# Nanobody substitutions against a Pseudomonadota transporter

The target is a transporter from Pseudomonadota, possibly one domain of it: MSTPETPPPAPPASKPTQPRNPLHGVTLEAMVVGLADYFGWDELGQQIPIRCFQIDPSVGSSLKFLRKTPWAREKVESLYLFMLRDQRRNAQD

The starting nanobody, numbered sequentially along its chain: QVQLVESGGGLVQAGGSLRLSCAASGRTIRDFRMGWFRQAPGKEREIVGAINLYVNLIYYADSVRGRVTISRDYAQNTVYLQMNSLKPEDTAVYYCAAVDIDRLRNRPLPSAYDYWGQGTQVTVSS

All structures and effects on binding described here are computed predictions, not laboratory measurements.

Candidate 1. The likely effect of N52H and Y54F is that binding gets weaker. In the starting binder's CDR2, Asn52 hydrogen bonds to target Asp37, while Tyr54 hydrogen bonds to target Glu29 and rests against Val33. Histidine is bulkier and phenylalanine lacks the hydroxyl, but without a reliable pose for the variant, neither can be singled out.

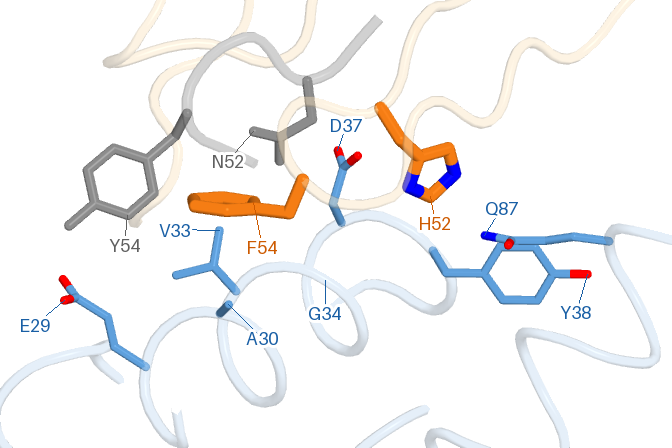
N52H and Y54F near target Glu29, Val33 and Asp37, with old side chains gray, new ones orange and target residues blue. In every panel, a dashed line is a polar contact in that particular model; the text follows the consensus of the predictions, so the two can differ.

Candidate 2. Carrying Y54F and Y59F, the nanobody is probably a weaker binder than the running best. Both CDR2 tyrosines lose their hydroxyls, though only Tyr54 has a steady target contact to give up. The complex is too uncertain to show which loss matters.

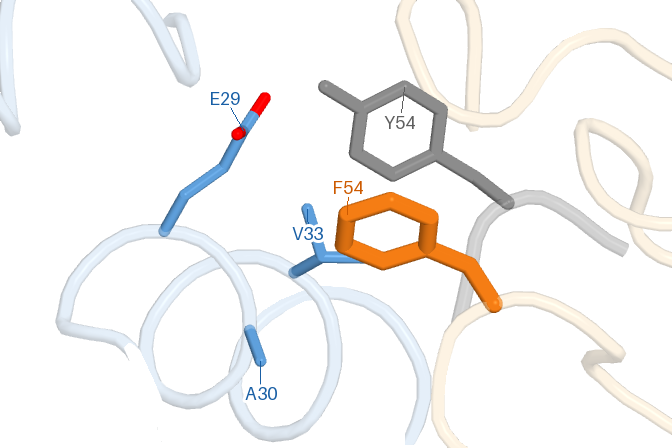
Y54F beside target Glu29, Ala30 and Val33.

Candidate 3. Consider Y54H and L104T. Relative to the running best, predicted affinity is greatly lowered. Binder Leu104, in CDR3, lies against target Ala36 and Asp37. Both replacements are smaller and more polar and may cover the target helix poorly, although no dependable pose confirms this.

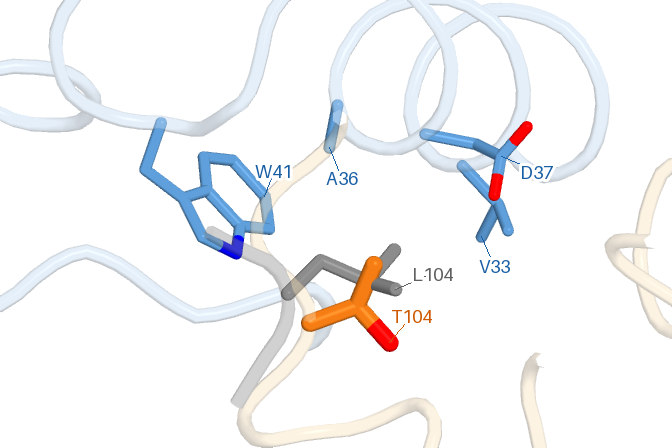
L104T laid onto the earlier pose, with target Val33, Ala36, Asp37 and Trp41.

Candidate 4. The likely effect of L53G is that binding gets much stronger. Neither leucine nor glycine at this CDR2 position contacts the target steadily, so contacts do not explain the gain. Glycine may let the loop adopt a more suitable shape. L53G is carried forward.

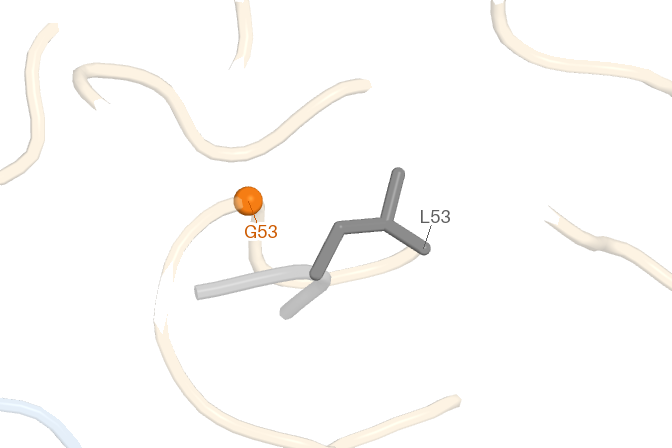
L53G, with no target residue close enough to draw.

Candidate 5. Carrying Y54F and N106G, the nanobody is probably a stronger binder than the running best. Binder Phe54 gives up the hydrogen bond to target Glu29 but lies across Glu29, Ala30 and Val33, a largely nonpolar patch suited to its ring. In CDR3, Gly106 grazes target Gly40 and Asp42, where Asn106 has no steady contact. The pose shifts, bringing binder Arg105 against Asp42 with a backbone hydrogen bond, while binder Arg107 loses its salt bridge to target Asp37. Both substitutions are kept, and the credit cannot be divided.

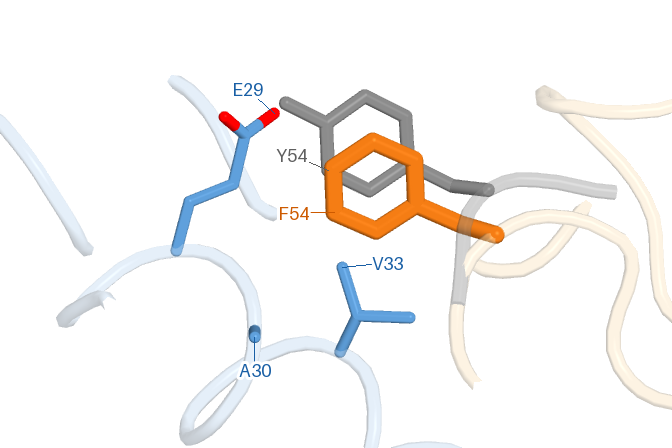
Y54F with target Glu29, Ala30 and Val33.

Candidate 6. Consider V55I and L57D. Relative to the running best, expected affinity is sharply lowered. In CDR2, Ile55 keeps valine's contacts with target Ala30 and Val33. Binder Leu57, which covers target Gly34 and Asp37, becomes a negative charge beside the negative Asp37, and the pose moves. Repulsion is a plausible cause, though it is not isolated.

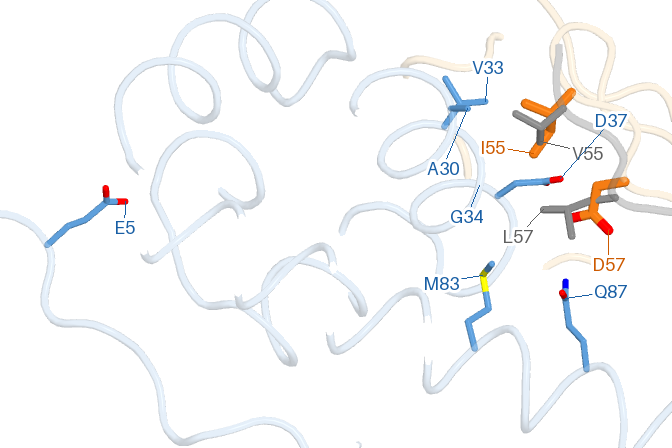
V55I and L57D near target Ala30, Val33, Gly34 and Asp37.

Candidate 7. The likely effect of R33Y and R105S is that binding gets far weaker. Binder Arg33, in CDR1, forms a salt bridge with target Asp37, and binder Arg105 forms one with target Asp42. Neutral tyrosine and serine cannot supply that charge pairing, which may explain why no convincing pose emerges.

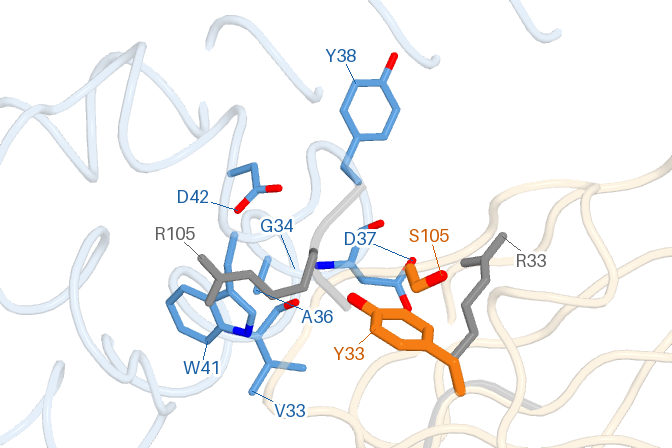
R33Y and R105S laid onto the earlier pose, near target Asp37, Trp41 and Asp42.

Candidate 8. Carrying N52K and L57I, the nanobody is probably a much weaker binder than the running best. Both original residues touch target Asp37. Lysine has a complementary charge but may be too long to replace asparagine's close hydrogen bond, while isoleucine branches nearer the backbone than leucine. The pose is unresolved, leaving the cause open.

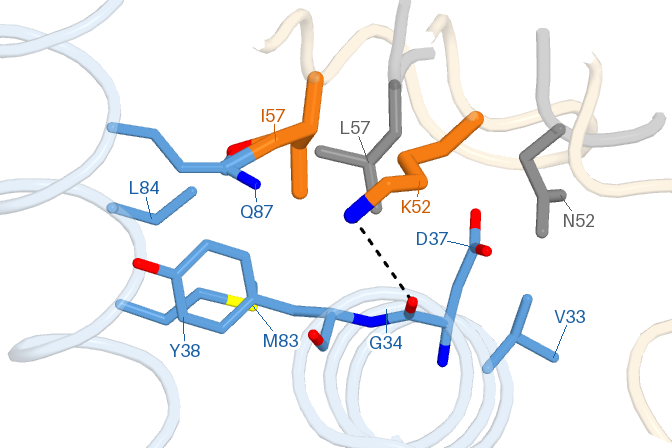
N52K and L57I near target Gly34, Asp37 and Tyr38.

Candidate 9. Consider F54S and N56G. Relative to the running best, predicted affinity is lowered. Binder Ser54 only brushes target Val33, where phenylalanine spans Glu29, Ala30 and Val33, and the pose shifts. Binder position 56 has no steady contact before or after, so the lost ring is the more visible explanation.

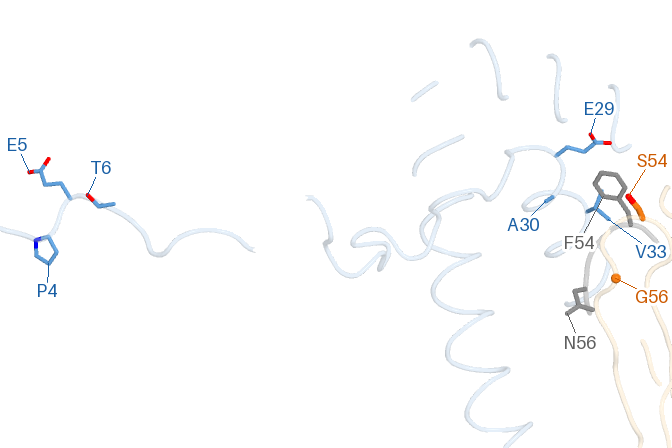
F54S and N56G near target Glu29, Ala30 and Val33.

Candidate 10. The likely effect of N56D and L104Q is that binding gets much weaker. Binder Leu104 rests on target Asp37 and shares a backbone hydrogen bond with target Trp41. In a shifted pose, Gln104 trades these for a hydrogen bond to the Asp37 backbone, perhaps a poor exchange for nonpolar packing. Binder Asp56 makes no steady contact, but its added charge could also contribute.

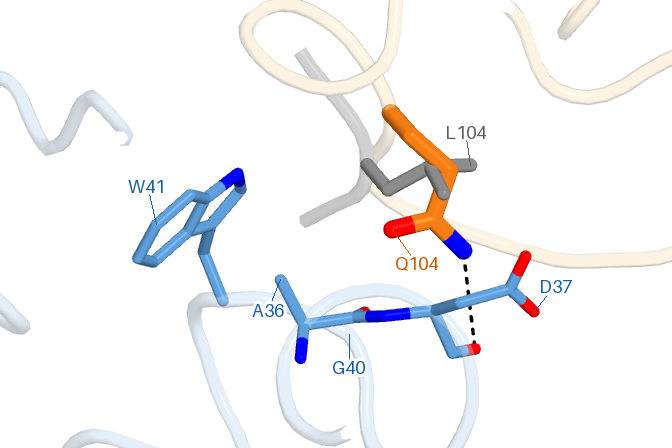
L104Q with target Ala36, Asp37, Gly40 and Trp41.

Candidate 11. Carrying R33K and D102L, the nanobody is probably a far weaker binder than the running best. Binder Lys33 preserves the salt bridge to target Asp37. In CDR3, Asp102 touches target Ser58, bonds through its own backbone to Trp41 and hydrogen bonds to the Val59 backbone. Leu102 retains only the Ser58 contact, and binder Arg105 leaves target Asp42 as the pose moves. The lost hydrogen bonds are a plausible cause.

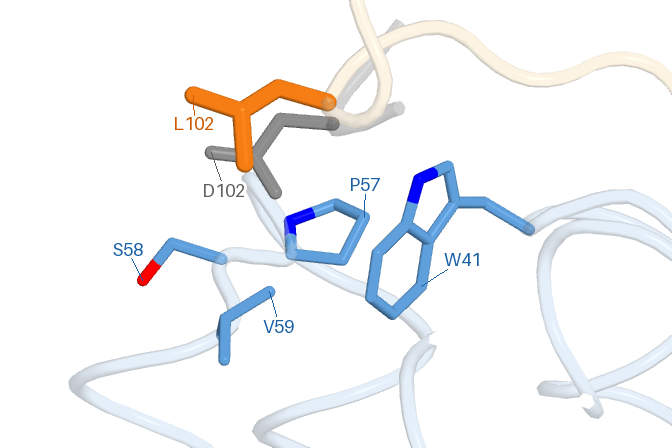
D102L with target Trp41, Pro57, Ser58 and Val59.

Candidate 12. Consider L57R and R103I. Relative to the running best, computed affinity is greatly lowered. Binder Leu57 sits over target Gly34 and Asp37, whereas Arg103, in CDR3, only skims target Trp41. The pair moves a positive charge from CDR3 to CDR2, and with no trustworthy pose this candidate cannot separate the effects.

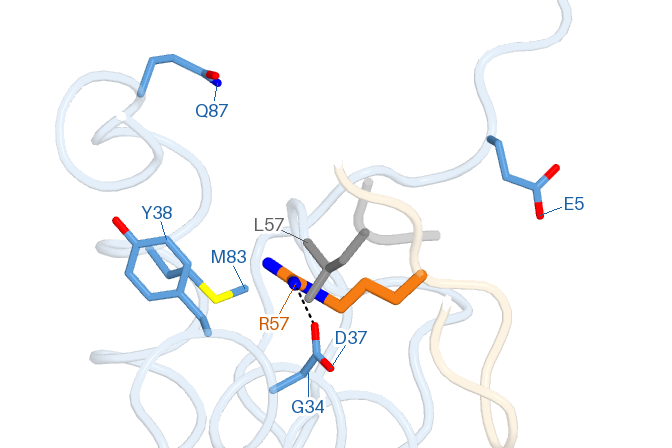
L57R near target Gly34, Asp37, Tyr38 and Gln87.

Candidate 13. The likely effect of R105G is that binding gets weaker. Binder Arg105 lies against target Asp42 and Pro57, holding Asp42 through a salt bridge and a backbone hydrogen bond. Glycine merely grazes target Gly40. In the altered pose, binder Ile101, Leu104 and Arg107 reach target Val59, Ala36 and Tyr38 respectively, apparently without making up the loss.

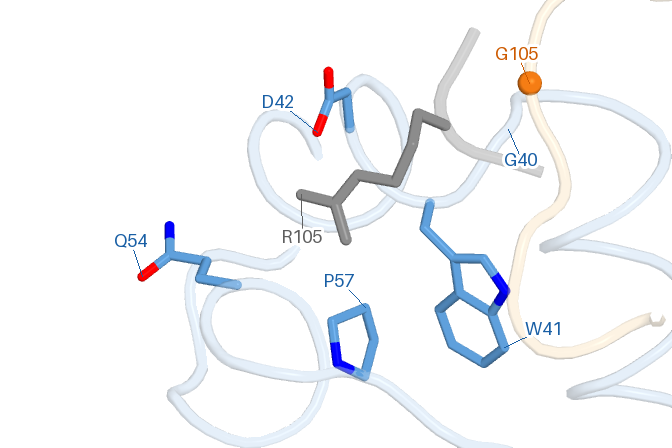
R105G near target Gly40, Asp42 and Pro57.

Candidate 14. Carrying D102E and R103K, the nanobody is probably a much weaker binder than the running best. Binder Glu102 keeps aspartate's contacts with target Trp41, Ser58 and Val59, and Lys103 skims Trp41 as arginine does, so local contacts do not explain the drop. The pose shifts and binder Arg105 lets go of target Asp42, suggesting that CDR3 is sensitive to shape even when charge is conserved.

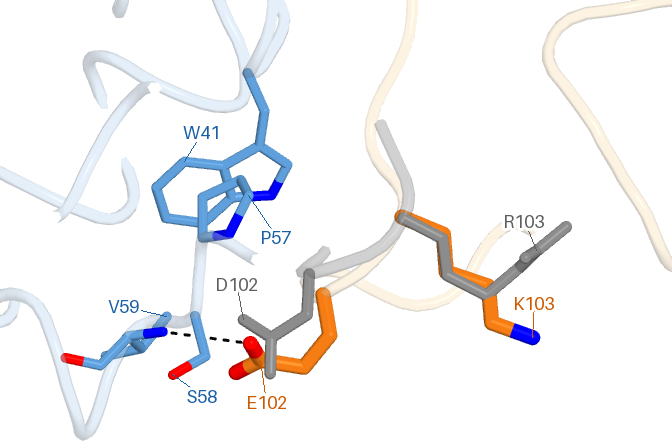
D102E and R103K with target Trp41, Pro57, Ser58 and Val59.

Candidate 15. Consider N56G and D102S. Relative to the running best, predicted affinity is sharply lowered. Binder position 56 again has no steady contact. Ser102, short and uncharged, loses the hydrogen bonds to target Trp41 and Val59 and only brushes Trp41 and Pro57. Binder Arg33, Asn52 and Val55 also lose packing on the target helix, as though an anchor has slipped.

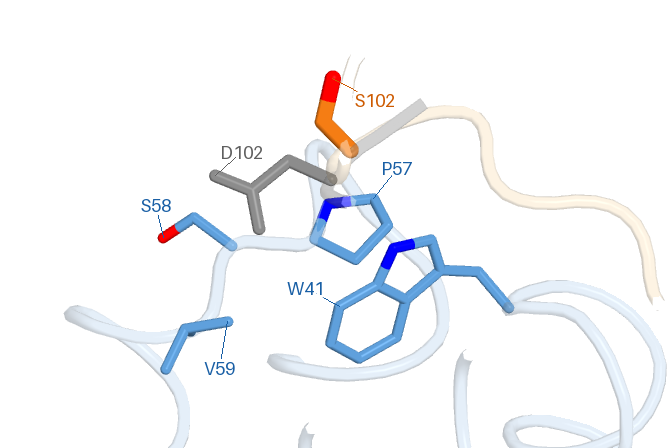
D102S near target Trp41, Pro57, Ser58 and Val59.

Candidate 16. The likely effect of D102V is that binding gets far weaker. Valine has no side-chain oxygen to accept a hydrogen bond from the target Val59 backbone, and no credible pose remains. This lone substitution isolates binder position 102. Alongside the leucine, glutamate and serine variants, it suggests that both aspartate's carboxylate and its length matter.

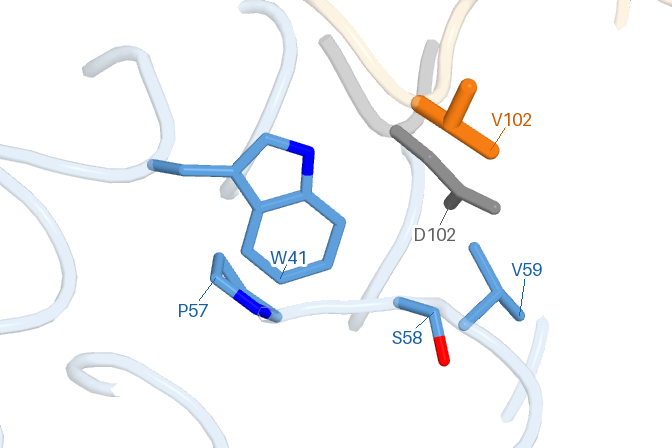
D102V with target Trp41, Pro57, Ser58 and Val59.

Candidate 17. Carrying L57R, the nanobody is probably a stronger binder than the running best. Binder Arg57 keeps leucine's contacts with target Gly34 and Asp37, and adds packing on Tyr38, a salt bridge to Asp37 and a hydrogen bond to Gln87. These apparently outweigh binder Arg105 losing its packing and backbone bond to target Asp42 as the pose shifts. L57R is carried forward, and its gain implicates R103I in the drop for candidate 12.

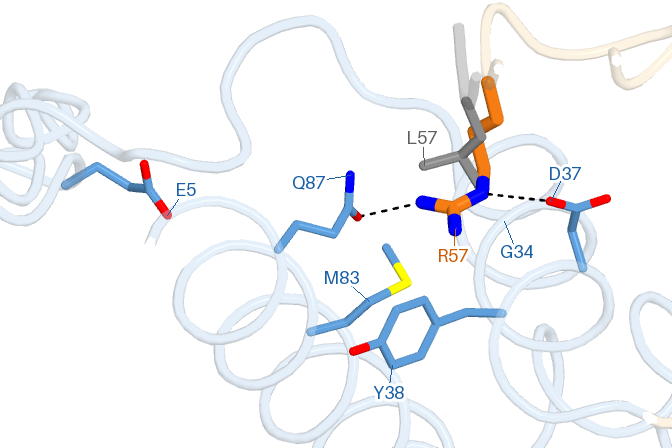
L57R with target Gly34, Asp37, Tyr38 and Gln87.

Candidate 18. Consider F32Y and P110L. Relative to the running best, expected affinity is essentially neither raised nor lowered. Neither binder position, in CDR1 and CDR3 respectively, has a steady target contact before or after. Binder Tyr59 gains a hydrogen bond to target Asp37, while Arg57 trades packing on Asp37 and Tyr38 for target Met83. The pair is not kept.

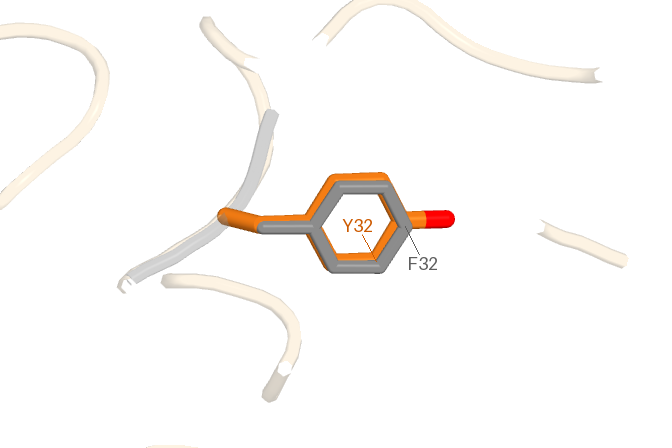
F32Y, with no target residue near enough to draw.

The overall best is candidate 17, which combines L53G, Y54F, L57R and N106G. It has a confidently modelled interface and is predicted to bind far more strongly than the starting nanobody.

Its sequence is: QVQLVESGGGLVQAGGSLRLSCAASGRTIRDFRMGWFRQAPGKEREIVGAINGFVNRIYYADSVRGRVTISRDYAQNTVYLQMNSLKPEDTAVYYCAAVDIDRLRGRPLPSAYDYWGQGTQVTVSS

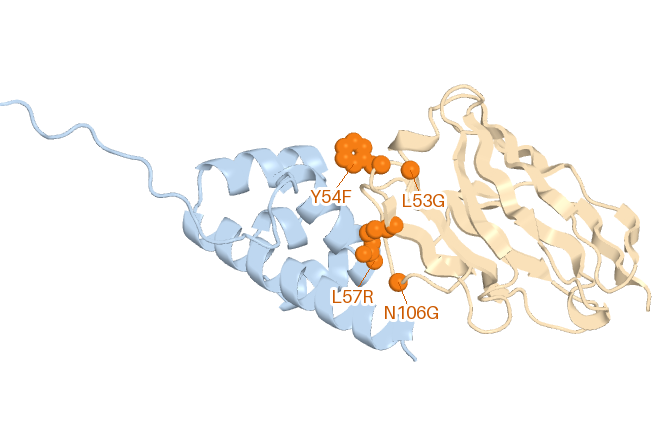
The whole final complex, with the target pale blue, the binder pale orange and side chains that differ from the start as orange spheres.

The predictions favor a binder that surrounds target Asp37 with positive charges and hydrogen bond donors, here Arg33, Asn52 and Arg57, the last also reaching Tyr38 and Gln87. The neighboring helix surface suits nonpolar side chains: binder Phe54, Val55 and Ile101 around target Val33, and Leu104 over Ala36 and Asp37. In CDR3, they favor Asp102 for its hydrogen bond to the target Val59 backbone, with the backbones of binder residues 101, 102 and 104 bonding to target Trp41. Glycine is preferred at binder position 53, although it makes no steady contact.

The predictions disfavor replacing binder Asp102 or stripping Arg105 down to glycine. With less certainty, because these substitutions come in pairs, they also argue against a negative charge at binder position 57, small or polar residues in place of Phe54 and Leu104, and replacements for Arg33, Asn52 and Arg103.